A binder to this site on Clostridium flagellar protein FliT faces a mixed chemical problem. The mostly helical surface sets greasy isoleucines among amide side chains and charged groups, chiefly glutamates. Covering the hydrocarbon is favorable, but taking water away from its polar neighbors has a cost.

Target sequence: MNIEEHFINYKNITLIIIQTVKAEEYDKLDEIFLQRQLILDEMNTANYSKEELNKYYLKYGIEKLNKLLASEMKVKREYLLKKIKQNKKKQAGMAGYNNISAKAVFLSKKI

Starting binder, a 123-residue nanobody: QVQLQESGGGLVQAGGSLRLSCTTSGLTLSNYYVSWFRQAPGEEREFVGAIWWSVGITDYADSVKGRFTISRDNAKNTFYLQMNSLKTEDTAVYYCAASRILFTRDESDYRYWGQGTQVTVSS

Predicted complex (target, then binder):
Amino acid sequence: MNIEEHFINYKNITLIIIQTVKAEEYDKLDEIFLQRQLILDEMNTANYSKEELNKYYLKYGIEKLNKLLASEMKVKREYLLKKIKQNKKKQAGMAGYNNISAKAVFLSKKI
Amino acid sequence: QVQLQESGGGLVQAGGSLRLSCTTSGLTLSNYYVSWFRQAPGEEREFVGAIWWSVGITDYADSVKGRFTISRDNAKNTFYLQMNSLKTEDTAVYYCAASRILFTRDESDYRYWGQGTQVTVSS
Repeated sequence: MNIEEHFINYKNITLIIIQTVKAEEYDKLDEIFLQRQLILDEMNTANYSKEELNKYYLKYGIEKLNKLLASEMKVKREYLLKKIKQNKKKQAGMAGYNNISAKAVFLSKKI
Repeated sequence: QVQLQESGGGLVQAGGSLRLSCTTSGLTLSNYYVSWFRQAPGEEREFVGAIWWSVGITDYADSVKGRFTISRDNAKNTFYLQMNSLKTEDTAVYYCAASRILFTRDESDYRYWGQGTQVTVSS
């Protein structure tokens, strides 16, 4: 694969990550992020110039996509933290059963 | 040498089911996005559905969503198209294809193609 094809796949995977976050399908995210990281690792091994990397980074709008993903994850993190606080208030009168919150906090730290 | 080969085509009544197989050789499928396309007589070839081999995420054309399902068998280097609730408009030659470009419905992004298998749905 050439540098442009790597950036196309990075873009397409990032769009899928955004859709997956919006759909709250957090169980899938670790594998999808792993595959995106493999693209980055392959580009690093190829030793492309900073100028080539910047050319395709701009061409495929990677900064805008990364900012959109960060925004979507921030919104979901804030929602889940609010839900955790509400569940802890309910748990004062009931036993606690929430594993989703630990996963959402973990994902927020990765970003 | 890369080879893709479809099988399982045939004649089926409307409302029936059929399962197509695509057996592959010469590809490391974990690096590929694999797809089904179809071409009815006198029409352009159209995207049916795809699976990202390594992750298992699928995509389907709107015309087949809820009726068709793509699956894979890593041990056999084979992926499938399960077609349920078949309609006469599903009559076409079905092709399997593979691309290094992920999440593409554009047939020009697919480097490797099978020879096609005929599916005929009678009313």

All structures here are modelled, so read every effect on binding as a prediction rather than a measurement. Numbering runs sequentially along each chain, without an antibody scheme. Mutations are always in the binder, whose variable loops are CDR1, CDR2 and CDR3. At the start, CDR2 lies against target I13, E31, I32 and Q35, while CDR3 reaches from target M1 to I16.

## Variant 1

Binder S54 grazes target E31 and Q35, and I101 rests against target E5. L102 contacts target N9 and I13, with backbone hydrogen bonds to N9 and N12. What does S54->K + I101->K + L102->T do?

The variant ranks far lower than the start, and the model cannot place it reliably. Losing two adjacent hydrophobic side chains may undermine CDR3, though the three effects cannot be separated.

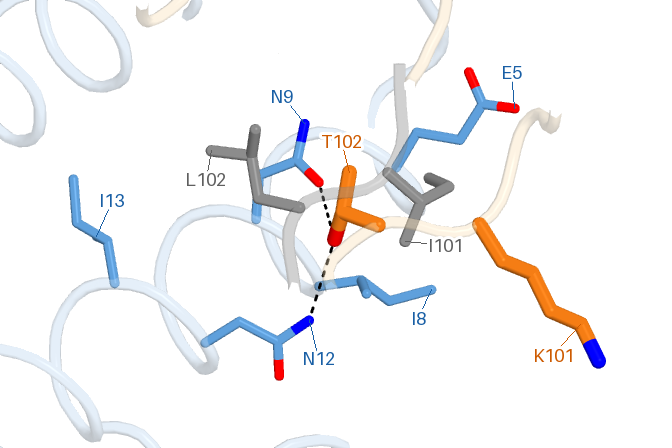
L102->T and I101->K near target E5, N9, N12 and I13, with old side chains gray, new ones orange and target residues blue. These views use one predicted model apiece and draw its polar contacts as dashes; only those that persist from model to model count as bonds in the text.

## Variant 2

Binder I57 touches target I32, while I101 and L102 lie along target E5, N9, N12 and I13. How does I57->L + I101->H + L102->T fare?

It is much less likely to bind, by the model. No dependable pose emerges, perhaps because the same CDR3 pair again becomes more polar.

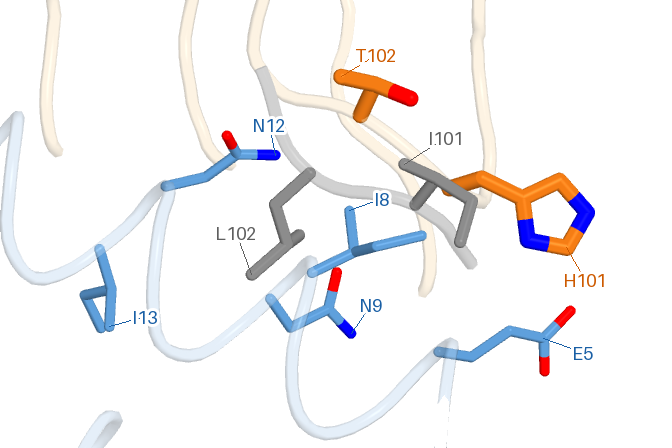
L102->T and I101->H beside target E5, N9, N12 and I13.

## Variant 3

On its own, I57->T puts a smaller, more polar residue where CDR2 meets target I32. Does that matter?

The ranking is about the same, and the starting design stays. T57 keeps no regular contact with the target, which suggests that this touch on I32 contributes little.

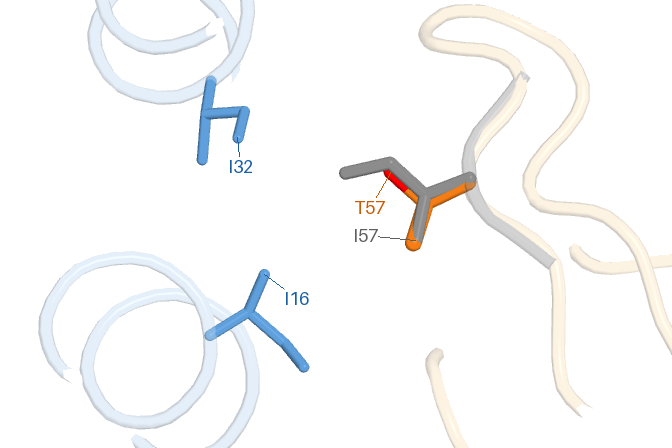
I57->T with target I16 and I32.

## Variant 4

Binder F103 lies against target N12 and I16, I101 meets target E5, and S54 skims target E31 and Q35. What follows from S54->E + I101->Q + F103->V?

The predicted effect is strongly negative, with no trustworthy placement. Reduced hydrophobic cover in CDR3 and a new acid near target E31 are both plausible causes.

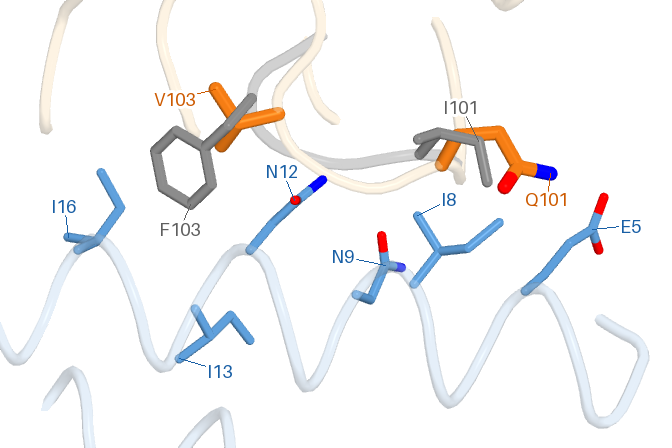
F103->V and I101->Q, laid onto the earlier design's pose, near target E5, N12, I13 and I16.

## Variant 5

What about S54->E alone, replacing the small serine at the edge of target E31 and Q35?

This one mutation is predicted to weaken binding greatly, and it leaves the pose uncertain. Repulsion from target E31, or simple crowding, could be responsible. It could also account for the previous result, which therefore says little about Q101 or V103.

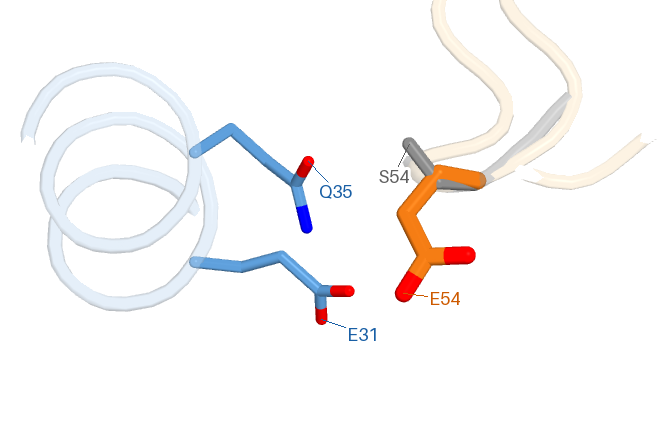
S54->E, laid onto the earlier design's pose, beside target E31 and Q35.

## Variant 6

Binder W52 spans target I13, I32 and Q35, and V55 meets target E31 and Q35. V34, in CDR1, has no regular target contact. How does V34->L + W52->L + V55->I compare?

The modelled interaction gets stronger, and all three mutations carry forward. L52 keeps only target Q35, I55 adds target I32, and L34 remains off the interface. The larger isoleucine may recover some packing that tryptophan gives up, but no single mutation can take the credit.

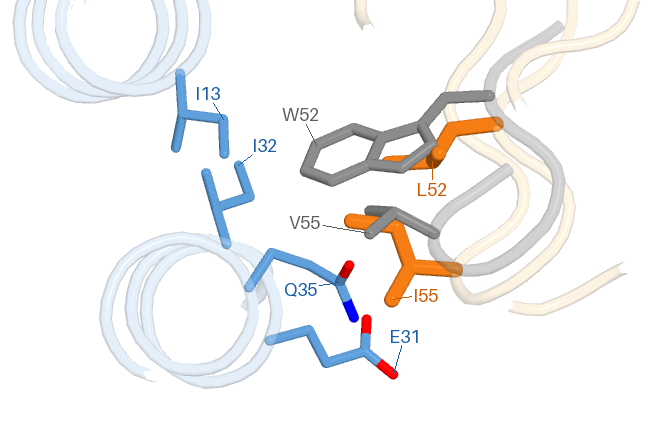
V55->I and W52->L among target I13, E31, I32 and Q35.

## Variant 7

Binder I55 now covers target E31, I32 and Q35. What happens with I55->E?

The variant ranks far below the best design so far. The nanobody adopts a different pose, in which E55 has no lasting target contact. A carboxylate probably suits neither the hydrocarbon of target I32 nor the charge of E31.

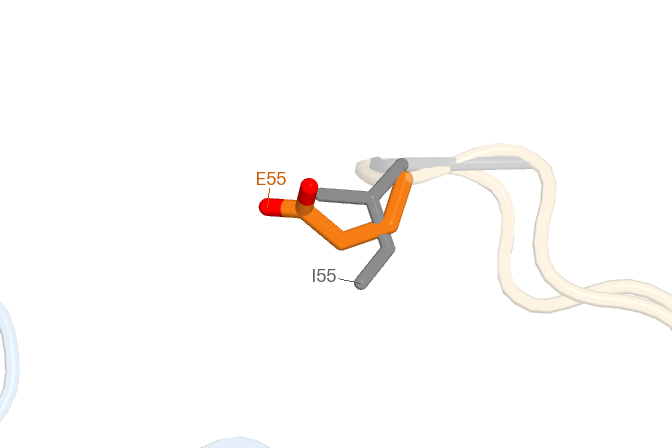
I55->E, with the old binder laid onto the new pose and no target residue close enough to draw.

## Variant 8

Binder N31 sits in CDR1 without consistently touching the target. What is the effect of N31->K?

It is predicted to strengthen binding and is kept. K31 makes no consistent contact either, so contacts do not explain the gain. Longer-range attraction to this glutamate-rich site is one possibility.

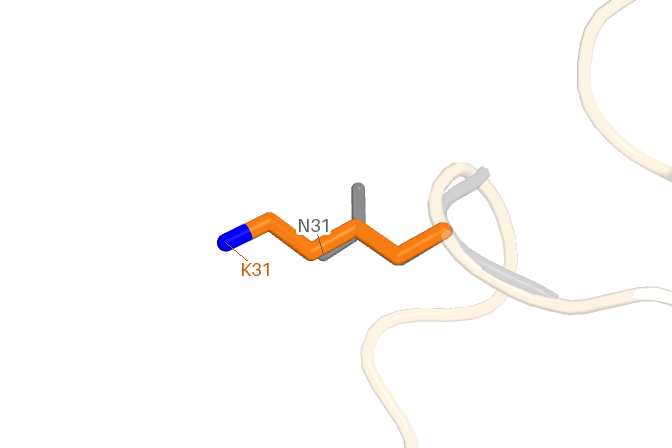
N31->K, with no target residue near enough to show.

## Variant 9

In the best design so far, S54 hydrogen-bonds to target Q35, I101 meets target E5, and F103 covers target N12, I13 and I16. Where does S54->A + I101->P + F103->Y rank?

It ranks far lower and has no reliable pose. Alanine removes a hydrogen-bonding hydroxyl, proline constrains the backbone, and tyrosine brings a polar group toward isoleucines. Any of these might contribute.

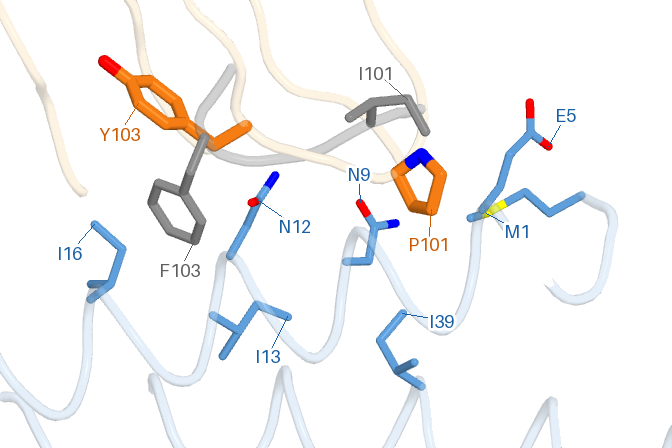
I101->P and F103->Y, laid onto the earlier design's pose, near target E5, N9, N12, I13 and I16.

## Variant 10

F103->W enlarges the ring that rests on target N12, I13 and I16. How does the model respond?

The modelled interaction gets much weaker. Of the three target residues, W103 retains only I16. The bulkier ring apparently cannot settle where phenylalanine does, so a larger side chain ends up with fewer partners.

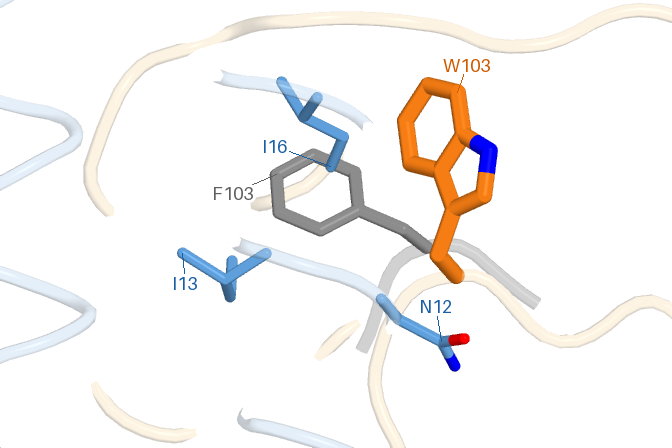
F103->W against target N12, I13 and I16.

## Variant 11

Binder S54 bonds to target Q35, I101 touches target E5, and L102 engages target N9, N12 and I13. What comes of S54->I + I101->H + L102->F?

By the model, binding becomes far less likely, and no convincing arrangement is found. Position 102 stays hydrophobic, but a ring might displace its backbone hydrogen bonds. The other two mutations are equally open to suspicion.

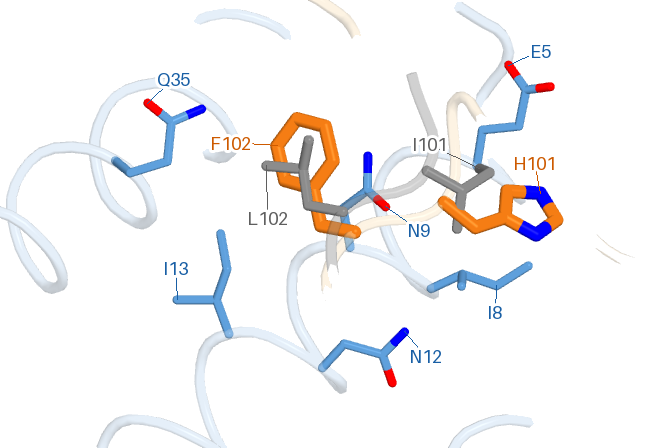
L102->F and I101->H near target E5, N9, N12, I13 and Q35.

## Variant 12

Binder S30 has no regular target partner, L52 now only brushes target Q35, and I57 leans on target I32. What does S30->D + L52->F + I57->L bring?

The predicted effect is positive, making this the best design so far. F52 sits against target Q35, L57 lightly touches target I16, K28 and I32, and D30 finds no partner. Binder I55 loses target I32. Fuller contact between the ring and Q35 may outweigh the losses, although that mutation is not tested alone.

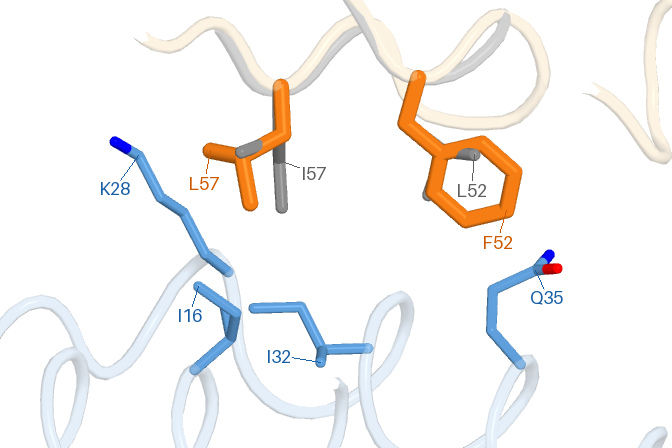
I57->L and L52->F with target I16, K28, I32 and Q35.

## Variant 13

Binder R100 lies against target M1, and its backbone hydrogen-bonds to target N9. How does R100->F perform?

It ranks lower. F100 preserves both contacts, binder I101 gains target I8, and binder R111 forms a salt bridge with target E5, so contacts alone do not explain the drop. Losing a positive charge near target E5 and E42 may matter more.

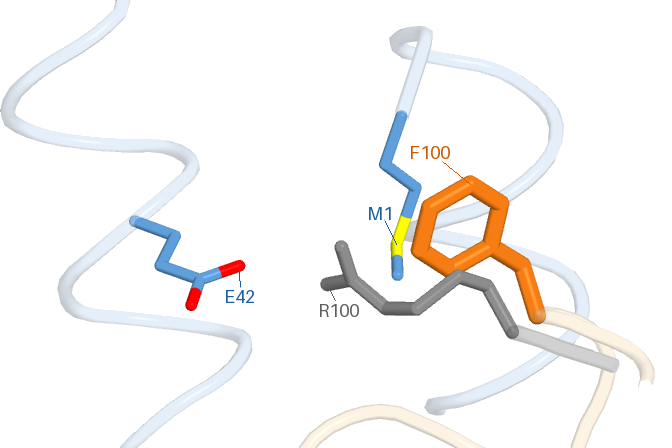
R100->F with target M1 and E42.

## Variant 14

Binder F52 and S54 both engage target Q35, through packing and a hydrogen bond respectively, while I101 meets target E5. What is predicted for F52->S + S54->H + I101->F?

The combination is predicted to weaken binding sharply. S52 and H54 only skim target Q35, with H54 also brushing L38. F101 contacts target E5 and I8, binder I55 regains target I32, binder L102 reaches target Q35, and binder R100 makes a salt bridge to target E5. These additions seemingly cannot replace the ring and hydrogen bond at Q35, though the cause is not isolated.

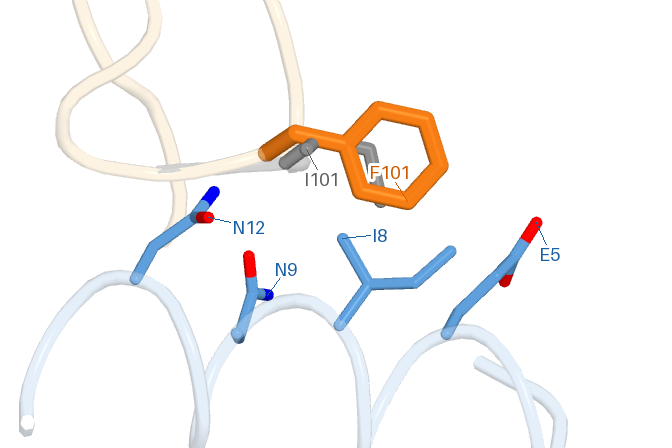
I101->F beside target E5, I8, N9 and N12.

## Variant 15

R100->Y puts a hydroxyl-bearing ring in place of the arginine that contacts target M1 and N9. Which way does the prediction move?

The modelled interaction gets weaker. Y100 keeps the M1 contact and the backbone bond to N9, and binder I101 picks up target I8. Both neutral rings thus fall short of arginine, consistent with a role for its charge.

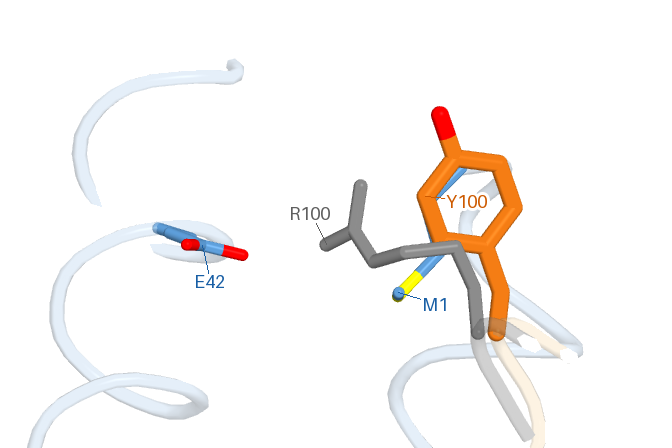
R100->Y with target M1 and E42.

## Variant 16

Binder F52 rests on target Q35, R100 on target M1 and N9, and I101 on target E5. How does F52->D + R100->S + I101->L turn out?

The predicted effect is heavily negative, and the model settles on no clear pose. Two large side chains shrink while the binder grows more negative, and either change could hurt at this acidic site.

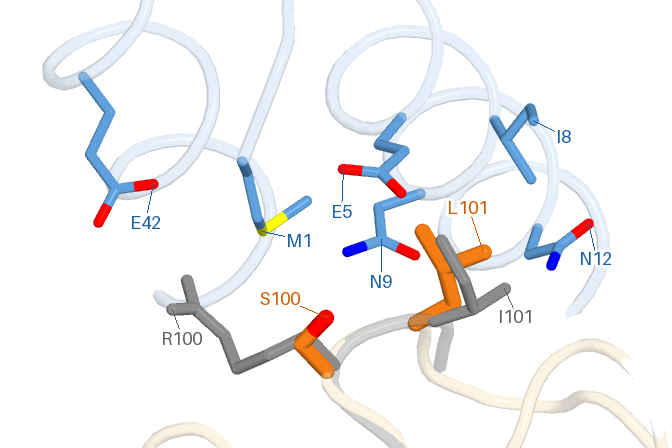
I101->L and R100->S, laid onto the earlier design's pose, near target M1, E5, N9 and E42.

## Variant 17

Binder D30 and R111 lack regular target contacts, while I55 touches target E31 and Q35. What results from D30->S + I55->V + R111->D?

This variant is less likely to bind, by the model. V55 keeps the same partners, S30 and D111 have none, and binder L57 gains fuller contact with target I32. The contacts offer no clear cause. Charge reversal at 111 is a candidate, but the two reversions may contribute.

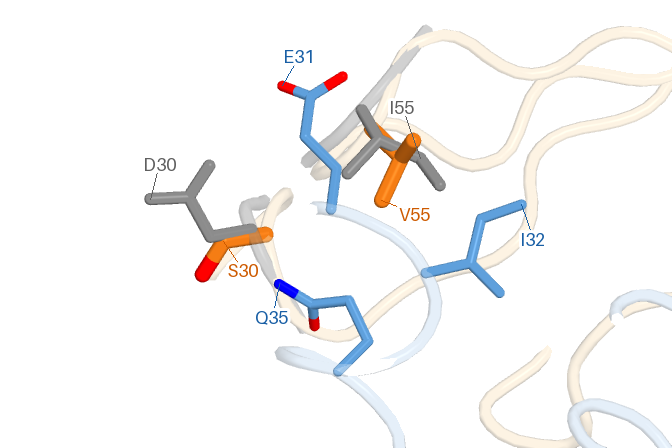
I55->V and D30->S, shown with target E31, I32 and Q35.

## The overall best design

Variant 12 is the overall best, ranking far higher than the start, with a confidently predicted interface. Relative to the start, it carries S30->D + N31->K + V34->L + W52->F + V55->I + I57->L.

Its sequence: QVQLQESGGGLVQAGGSLRLSCTTSGLTLDKYYLSWFRQAPGEEREFVGAIFWSIGLTDYADSVKGRFTISRDNAKNTFYLQMNSLKTEDTAVYYCAASRILFTRDESDYRYWGQGTQVTVSS

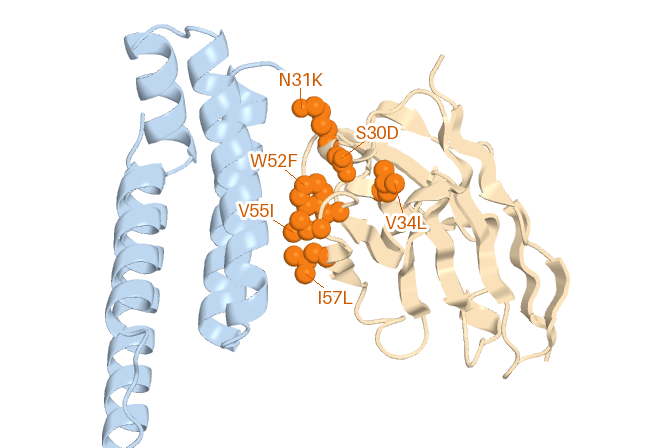
The whole final complex, with the target pale blue, the binder pale orange and side chains that differ from the start as orange spheres.

## What this target wants

The predictions favor keeping the original CDR3: positive R100 at target M1, aliphatic I101 at target E5, L102 at target N9 and I13, and a phenylalanine-sized ring at 103 over target N12, I13 and I16. Backbone hydrogen bonds tie this stretch to target N9 and N12. The preferences at 101 and 102 are less certain, since neither is mutated alone.

In CDR2, the favored combination surrounds target Q35 with a ring at 52, a small hydrogen-bonding serine at 54 and a branched hydrophobic residue at 55. Binder position 57 is more tolerant, and lysine is favored at 31 without a steady contact.

The predictions argue against glutamate at binder positions 54 and 55, tryptophan at 103, and phenylalanine or tyrosine at 100. The cost of an acid appears to depend on its location, since the best design carries D30 off the interface.